# Side-chain swaps in a nanobody against a helix-turn-helix protein

Target, a helix-turn-helix protein or one domain of it: MSQETLPEKLKKLLAGGMTYKAVADRASCDTSTIFRIKNGDIANPSYSVGTAIDALYEEHCKRSAA

Starting nanobody, numbered sequentially along the chain: QVQLQESGGGLVQAGGSLRLSCTASGRTSSIGLMGWFRQAPGKDREFVAAIIWSGGKTDNAGSVKGRFTISRDNAKNTVYLQMNSLKPEDTAVYYCAAVAGTVGGGGRDIEYWGQGTQVTVSS

Here is the predicted structure of the unmutated complex.
């Protein structure tokens, strides 16, 4: 279902070849912030960071569906 | 400027174990995260494991959970990847990566990569 959590989305992005740094750059945050989100240490990331992860995941899913 | 040197790769039988090492040199004081990626022939590079330098929390890809363990030696600026219960599908070039901040805090983190070490698991 497309209702995955942010940690689940990050897991798939990294499995697809993205790095923590690449995600952090897109989200305009520290790399450690992405690590903490993925590991459940940050339950409620900022709206902008969450939106950026969602956008990256949408791009990933479009490439996978094509 | 950070240089990463991997070691410990080689040929091993399925079910066997290897330990990879990655030593960071140069301007290492700002390293915040180190980890491993791998790339098998014909496949995209994929995340394997990472460790946050401060506090030592680790993260593993699902495909290696329970079999691979990342650890560190702060005194040597070295991370290790202990690979147990190796399978032929673990065959890949393994790359060490590190993420370091810039002096002054105004710049973005910089990602550094090693040259890779070959791991081959035969059946």
């Amino acid at each position: 279902m497309s209702q995955e959590t942010l940690p689940e989305k990050l897991k798939k992005l990294l499995a697809g070849g993205m790095t923590y740094k690449a995600v952090a750059d897109r989200a305009s945050c520290d790399t450690s912030t992405i690590f903490r989100i993925k590991n459940g240490d940050i339950a409620n990331p900022s709206y902008s960071v969450g939106t950026a992860i969602d956008a990256l995941y949408e791009e990933h899913c479009k490439r996978s569906a094509a | 400027q950070v240089q990463l040197q991997e070691s410990g790769g080689g040929l091993v039988q399925a079910g066997g174990s290897l330990r990879l090492s990655c030593t960071a040199s140069g301007r290492t004081s700002s390293i915040g995260l180190m980890g491993w990626f791998r790339q098998a022939p014909g496949k995209d590079r994929e995340f394997v494991a990472a460790i946050i330098w401060s506090g030592g929390k680790t993260d593993n890809a699902g495909s290696v959970k329970g079999r691979f363990t990342i650890s560190r030696d702060n005194a040597k600026n070295t991370v290790y990847l202990q690979m147990n219960s190796l399978k032929p599908e673990d065959t890949a070039v393994y790359y060490c990566a590190a993420v370091a901040g810039t002096v002054g805090g105004g710049g973005r983190d910089i990602e550094y990569w090693g040259q890779g070490t070959q791991v081959t698991v035969s059946s």

All structures and outcomes here come from computed models of the complex, and none is an experimental measurement.

## 1. G32I

Binder Gly32, in CDR1, has no consistent contact with the target. What happens when G32I gives it a branched, hydrophobic side chain?

Result: The candidate ranks better and becomes the template, the design on which further swaps are made. Ile32 only grazes target Ser32, while binder Leu33 loses its packing against target Tyr20 and binder Asp109 its backbone hydrogen bond to target Lys21. These contacts do not explain the gain, though replacing a flexible glycine may steady the loop.

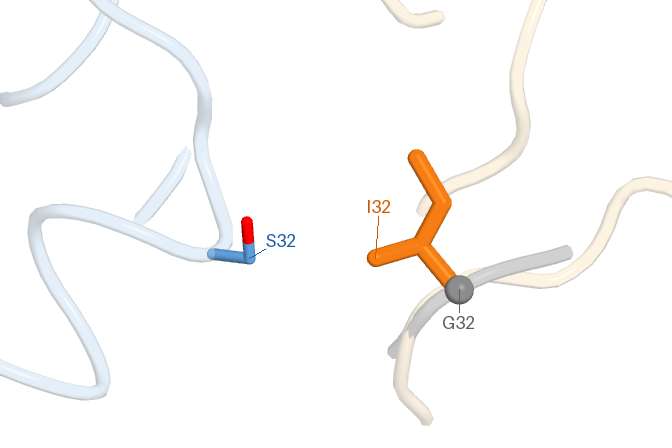
G32I beside target Ser32, with the old residue in gray, the new side chain in orange and the target in blue. Throughout, dashed lines are the polar contacts of just the one model drawn; some don't hold up in repeat predictions, and the text doesn't count them.

## 2. I32D+R108Y

Binder Ile32 brushes target Ser32, and Arg108 in CDR3 rests against target Asp25. How does the design fare with an acid at the first position and an aromatic ring at the second?

Result: It ranks far worse, and no reliable binding pose emerges. Removing a positive charge beside target Asp25 could be costly, as could making binder position 32 acidic, but the two effects cannot be separated.

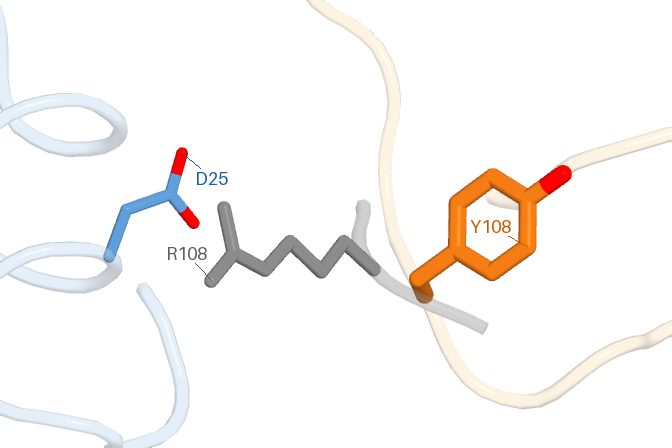
R108Y near target Asp25, with the candidate laid onto the template's pose.

## 3. D59I

Binder Asp59, in CDR2, hydrogen-bonds to target Tyr20, lies against target Phe35 and Lys38, and forms a salt bridge with that lysine. What follows from the nonpolar swap D59I?

Result: The modelled interface deteriorates. The nanobody shifts, and Ile59 settles against target Ser32 instead. Isoleucine's side chain can neither accept a hydrogen bond nor pair with a charge, which probably explains why it leaves the old site.

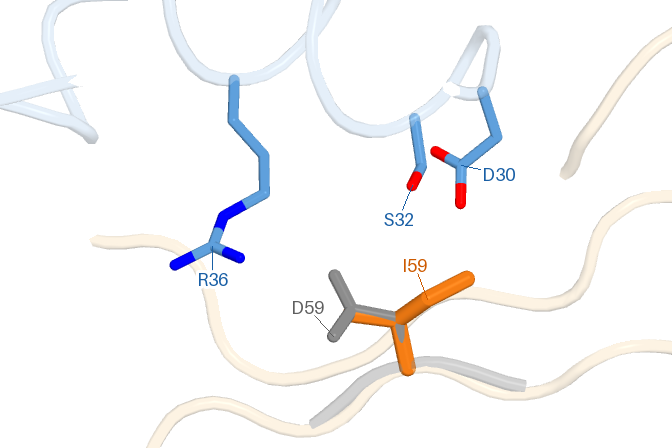
D59I with target Asp30, Ser32 and Arg36, the old binder laid onto the new pose.

## 4. T58D+D109L

In CDR2, binder Thr58 lightly touches target Phe35 and Asn39, while Asp109 in CDR3 hydrogen-bonds to target Thr31. What is the effect of adding an acid to one loop and replacing an acid with leucine in the other?

Result: The modelled interface deteriorates sharply, and the nanobody cannot be placed with confidence. Leucine has no side-chain oxygen to offer target Thr31, and the new Asp58 puts a negative charge next to binder Asp59. Either swap, or both, may be responsible.

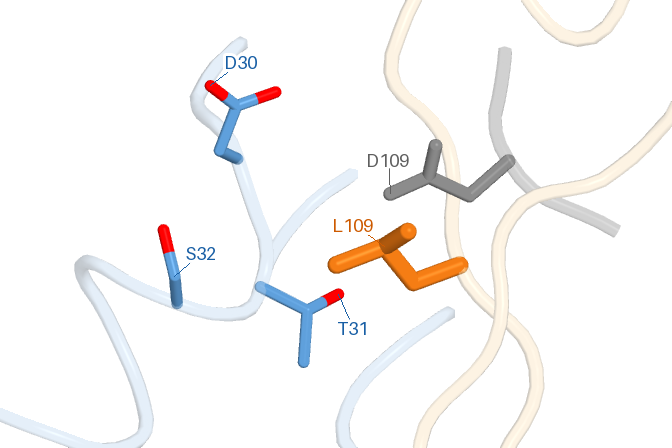
D109L with target Asp30, Thr31 and Ser32.

## 5. D59S+I110L

Binder Asp59 engages target Tyr20, Phe35 and Lys38, whereas Ile110 in CDR3 only skims target Lys21. How do a small, polar serine and a leucine compare with them?

Result: This candidate ranks worse than the template. In an altered pose, Ser59 makes faint contact with target Ser32 and Arg36, and Leu110 has no regular partner. The move resembles that seen with D59I, suggesting that a neutral hydroxyl cannot replace the carboxylate, although I110L may contribute.

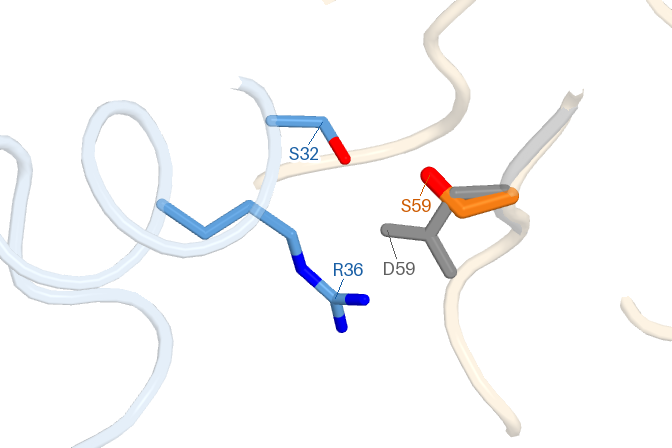
D59S near target Ser32 and Arg36, with the old binder superimposed on the new pose.

## 6. I52P

Binder Ile52, in CDR2, packs against target Ser32 and Phe35. What does a proline do in its place?

Result: I52P ranks worse. The binder changes position, and Pro52 makes no lasting contact with the target. Proline reaches less far than isoleucine and restricts the backbone, so it plausibly both withdraws packing from target Phe35 and distorts the loop.

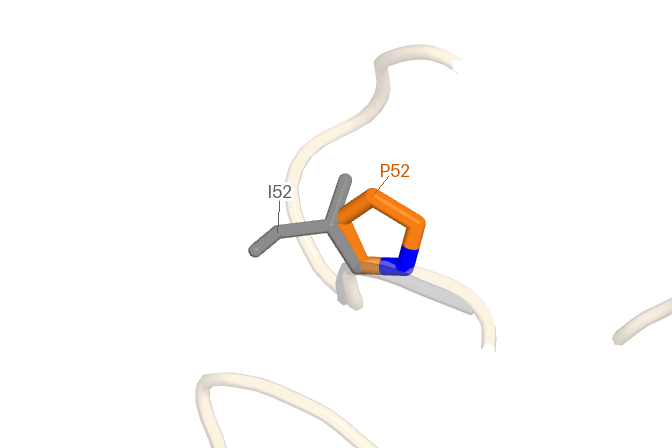
I52P, with the old binder laid onto the new pose and no target residue close enough to draw.

## 7. R108G+D109S

Binder Arg108 lies against target Asp25, and its neighbor Asp109 hydrogen-bonds to target Thr31. What if both CDR3 residues become smaller and uncharged?

Result: The modelled interface deteriorates. Gly108 now brushes target Leu14, Gly17, Met18 and Thr19, while Ser109 sits against target Tyr20 and hydrogen-bonds to its backbone. The loop finds different partners, but they apparently do not make up for the old ones. Neither swap can be blamed alone.

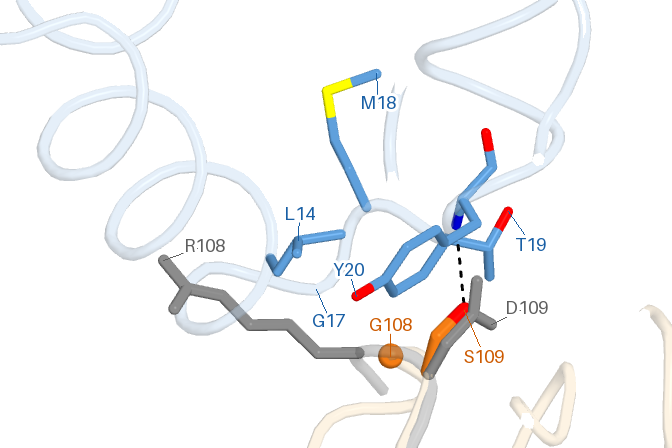
R108G+D109S with target Leu14, Gly17, Met18, Thr19 and Tyr20, the old binder laid onto the new pose.

## 8. D59F

Besides pairing with target Lys38, binder Asp59 contacts the target's aromatic Tyr20 and Phe35. How does a phenylalanine fare in this setting?

Result: It ranks far worse, with no dependable pose for the complex. Aromatic neighbors do not necessarily make room for another ring. Phenylalanine gives up the hydrogen bond and salt bridge, and its bulk may also crowd the site.

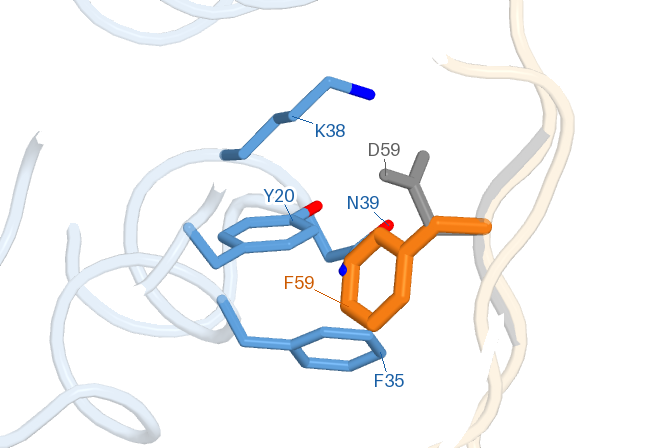
D59F laid onto the template's pose, among target Tyr20, Phe35, Lys38 and Asn39.

## 9. E111D

Binder Glu111, in CDR3, hydrogen-bonds to target Thr19 and packs against both it and target Lys21. What happens when the charge is kept but the side chain is shortened by a carbon?

Result: The ranking is essentially unchanged, and the template keeps Glu111. Asp111 has quite different partners, hydrogen-bonding to target Tyr20, leaning on target Phe35 and forming a salt bridge with target Lys38. Binder Ile32 also gains packing against target Tyr20. This suggests another arrangement of similar quality, so the tie need not mean that the two acids do the same job.

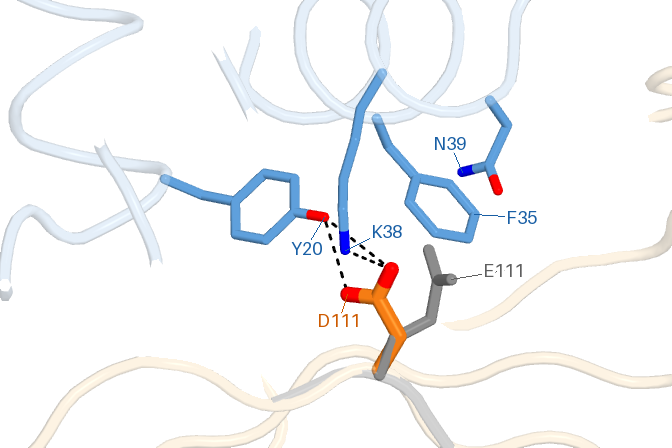
E111D with target Tyr20, Phe35, Lys38 and Asn39, the old binder superimposed on the new pose.

## 10. I32V

Binder Ile32 makes only glancing contact with target Ser32. Does trimming it to valine matter?

Result: The modelled interface holds about level, and Ile32 stays. Val32 touches target Ser32 just as lightly. Both residues branch close to the backbone, so they may shape CDR1 similarly, with isoleucine's extra carbon adding little.

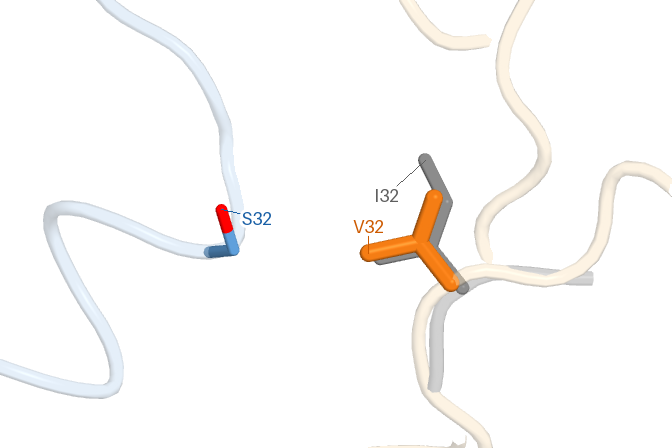
I32V beside target Ser32.

## 11. D109E

Binder Asp109 forms a hydrogen bond with target Thr31. What happens when the charge is kept but the side chain is lengthened by a carbon?

Result: The modelled interface improves, and D109E joins G32I in the template. Glu109 keeps the hydrogen bond to target Thr31, also bonds to that residue's backbone, and packs against target Lys21, Asp30 and Thr31. The extra reach seems to outweigh any repulsion from the nearby negative charge of target Asp30.

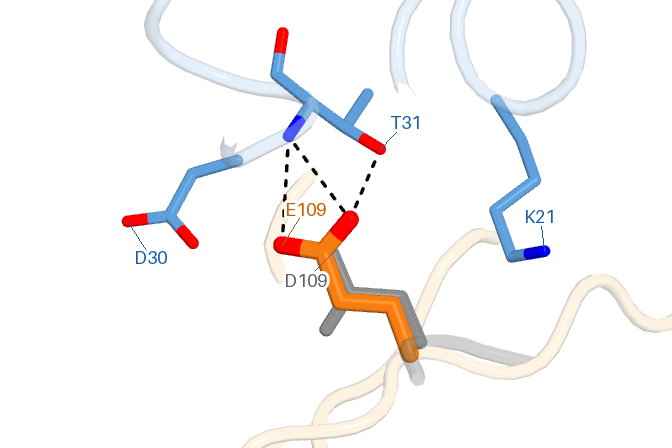
D109E with target Lys21, Asp30 and Thr31.

## 12. I52M+G55D

In CDR2, binder Ile52 rests on target Ser32 and Phe35, while binder Gly55 has no stable target contact. How does the design respond to methionine and aspartate at these positions?

Result: It ranks better, and both swaps enter the template. Met52 packs against the same target residues, and Asp55 remains without a steady partner, so the contacts offer no clear explanation. Flexible methionine may fit target Phe35 more closely, or aspartate may influence the loop's shape, but neither swap is tested alone.

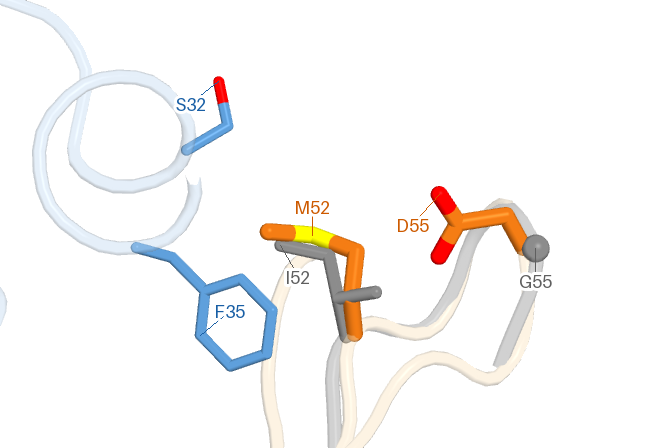
I52M+G55D with target Ser32 and Phe35.

## 13. E109K

Binder Glu109 hydrogen-bonds to target Thr31 and, through its own backbone, to target Lys21. It also packs against target Thr31 and the like-charged Asp30. What does reversing its charge do?

Result: E109K ranks worse. Lys109 only grazes target Lys21, Asp30 and Thr31, and new packing between binder Glu46 and target Ala15 does not compensate. Accepting hydrogen bonds from target Thr31, which lysine's side chain cannot do, appears more valuable than complementing the neighboring charge.

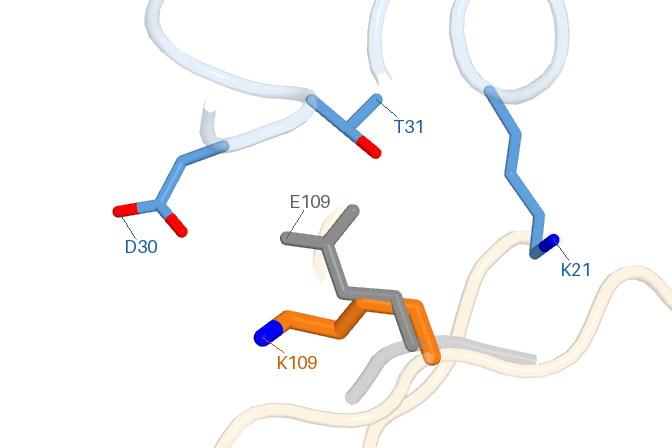
E109K with target Lys21, Asp30 and Thr31.

## 14. D59L+E111R

Binder Asp59 contacts target Tyr20, Phe35 and Lys38, and binder Glu111 contacts target Thr19 and Lys21. What follows when the first acid turns hydrophobic and the second positive?

Result: The candidate ranks far worse and yields no trustworthy pose. Leucine cannot maintain the salt bridge to target Lys38, and arginine may be repelled by target Lys21. How the loss divides between the swaps is unknown.

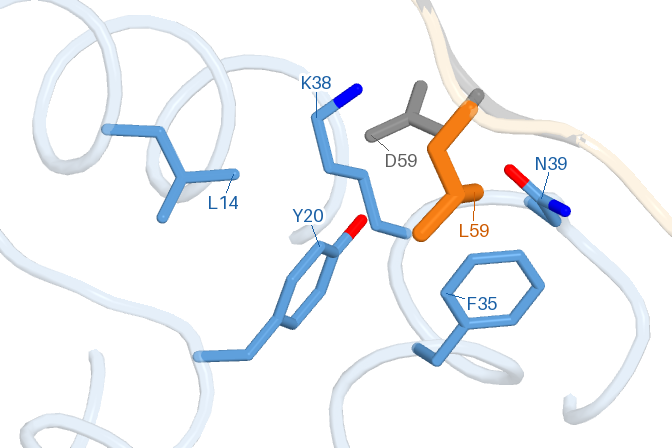
D59L laid onto the template's pose, with target Leu14, Tyr20, Phe35, Lys38 and Asn39.

## 15. E111W

Binder Glu111 lies along target Thr19 and Lys21, hydrogen-bonding to the threonine. How does the broad ring system of tryptophan compare?

Result: The modelled interface deteriorates severely, leaving the nanobody's placement uncertain. The likely reasons are that tryptophan removes a negative charge near target Lys21 and a hydrogen-bond acceptor near target Thr19. Its size may be a further obstacle.

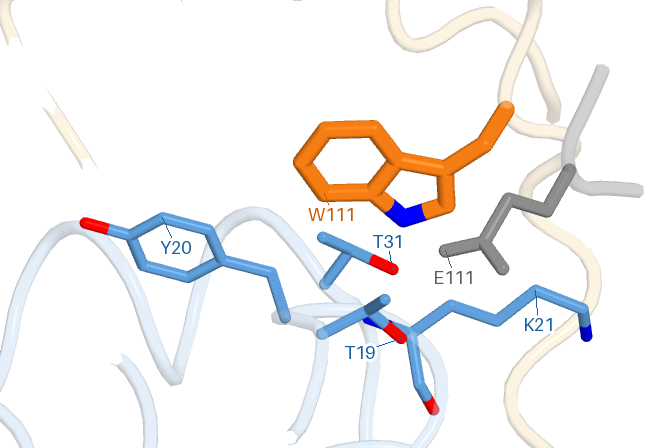
E111W with target Thr19, Tyr20, Lys21 and Thr31.

## 16. E111Y

Tyrosine combines a ring with a hydroxyl group. What happens when it replaces binder Glu111, which hydrogen-bonds to target Thr19 and packs against target Thr19 and Lys21?

Result: This swap ranks far worse. Tyr111 still lies against both target residues, but the hydrogen bond is gone, and binder Glu109 loses its packing with target Asp30. Packing alone seems insufficient at position 111, where only the other acid has matched glutamate.

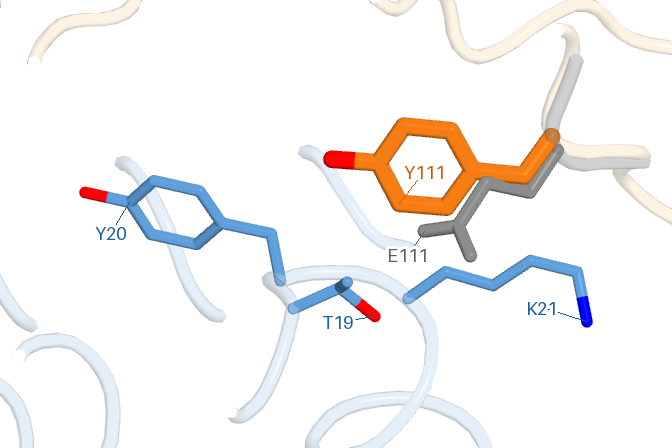
E111Y with target Thr19, Tyr20 and Lys21.

## 17. S54N+D59G

In CDR2, binder Ser54 just reaches target Arg36, while binder Asp59 engages target Tyr20, Phe35 and Lys38. What comes of enlarging the first to asparagine and reducing the second to glycine?

Result: The pair ranks far worse, and the prediction settles on no convincing pose. Losing the extensive contacts of Asp59 seems a likelier cause than altering the peripheral Ser54, though this candidate alone cannot show it.

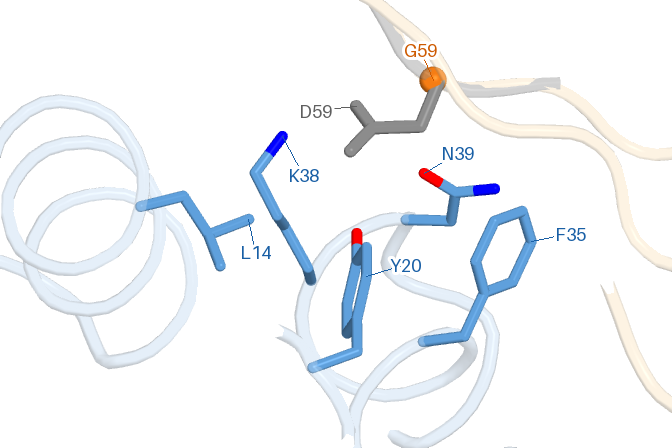
D59G in the paired candidate, laid onto the template's pose with target Leu14, Tyr20, Phe35, Lys38 and Asn39.

## 18. D59G

Here binder Ser54 stays, and only Asp59 changes, giving up the side chain that meets target Tyr20, Phe35 and Lys38. How does D59G fare by itself?

Result: Again the modelled interface deteriorates greatly, with no reliable pose. D59G is thus enough to produce a loss like the previous one, while the effect of S54N remains unknown. Since small and large replacements alike rank worse, the carboxylate is probably what this site needs.

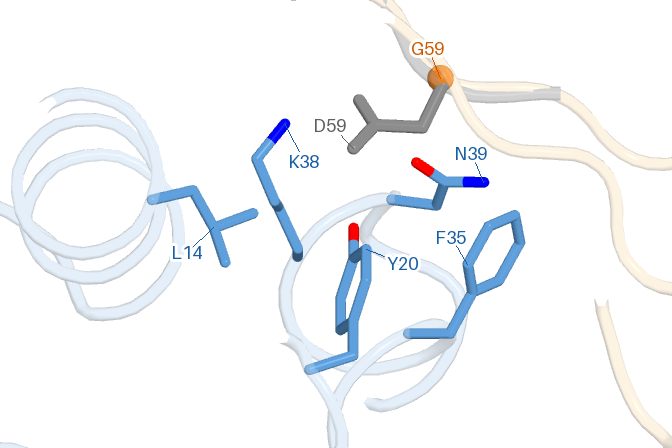
D59G alone, laid onto the template's pose with target Leu14, Tyr20, Phe35, Lys38 and Asn39.

## 19. G104R

Binder Gly104, in a glycine-rich stretch of CDR3, has no regular contact with the target. What does a long, positively charged arginine change?

Result: The candidate ranks about the same, so the template keeps Gly104. Arg104 finds no consistent partner either, and presumably stays exposed to solvent.

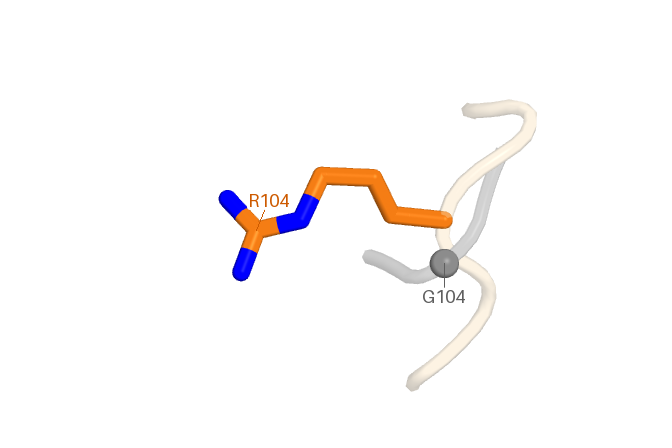
G104R, with no target residue close enough to draw.

## The best design and what the target wants

The best design carries G32I+I52M+G55D+D109E. It ranks far better than the starting nanobody, and its interface is predicted with moderate confidence.

Final sequence: QVQLQESGGGLVQAGGSLRLSCTASGRTSSIILMGWFRQAPGKDREFVAAIMWSDGKTDNAGSVKGRFTISRDNAKNTVYLQMNSLKPEDTAVYYCAAVAGTVGGGGREIEYWGQGTQVTVSS

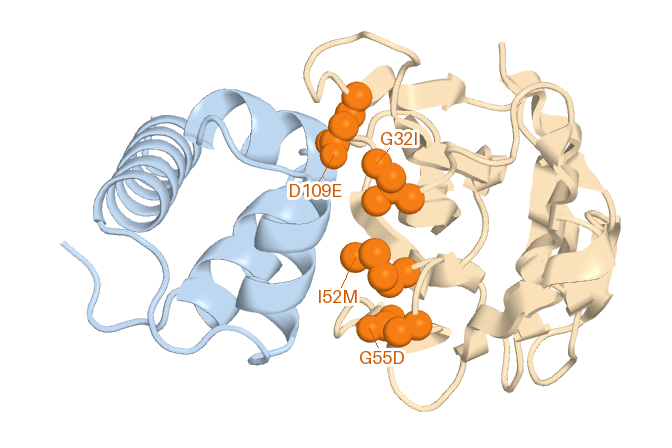
The final complex, with the target in pale blue, the binder in pale orange and the side chains that differ from the start as orange spheres.

Above all, the predictions favor well-placed acidic side chains at binder positions 59, 109 and 111. Aspartate at 59 links target Tyr20 and Lys38 while resting on target Phe35. At 109, glutamate is preferred to aspartate, apparently because it reaches the backbone of target Thr31. Glutamate at 111 meets target Thr19 and Lys21, and aspartate there ranks similarly through different contacts.

For packing, the models favor a hydrophobic side chain at binder position 52 that reaches target Ser32 and Phe35, with methionine accompanied by Asp55 ranking best. Isoleucine or valine suits binder position 32 despite making little contact.

Other binder residues support the final interface but are never varied, so their preferences are untested. Leu33 and Phe47 lie against target Tyr20, Phe37 and Trp113 against target Thr19, and Val99 against target Lys21 and Thr31. Binder Arg45 and Phe47 hydrogen-bond to the target backbone at Gly17 and Leu14 respectively, and binder Lys57 pairs with target Asp41.

The predictions disfavor replacing binder Asp59 with a neutral residue, whether small or large, and placing an aromatic ring at 111 or proline at 52. They also disfavor lysine at 109, where hydrogen bonding appears to count for more than an opposite charge beside target Asp30.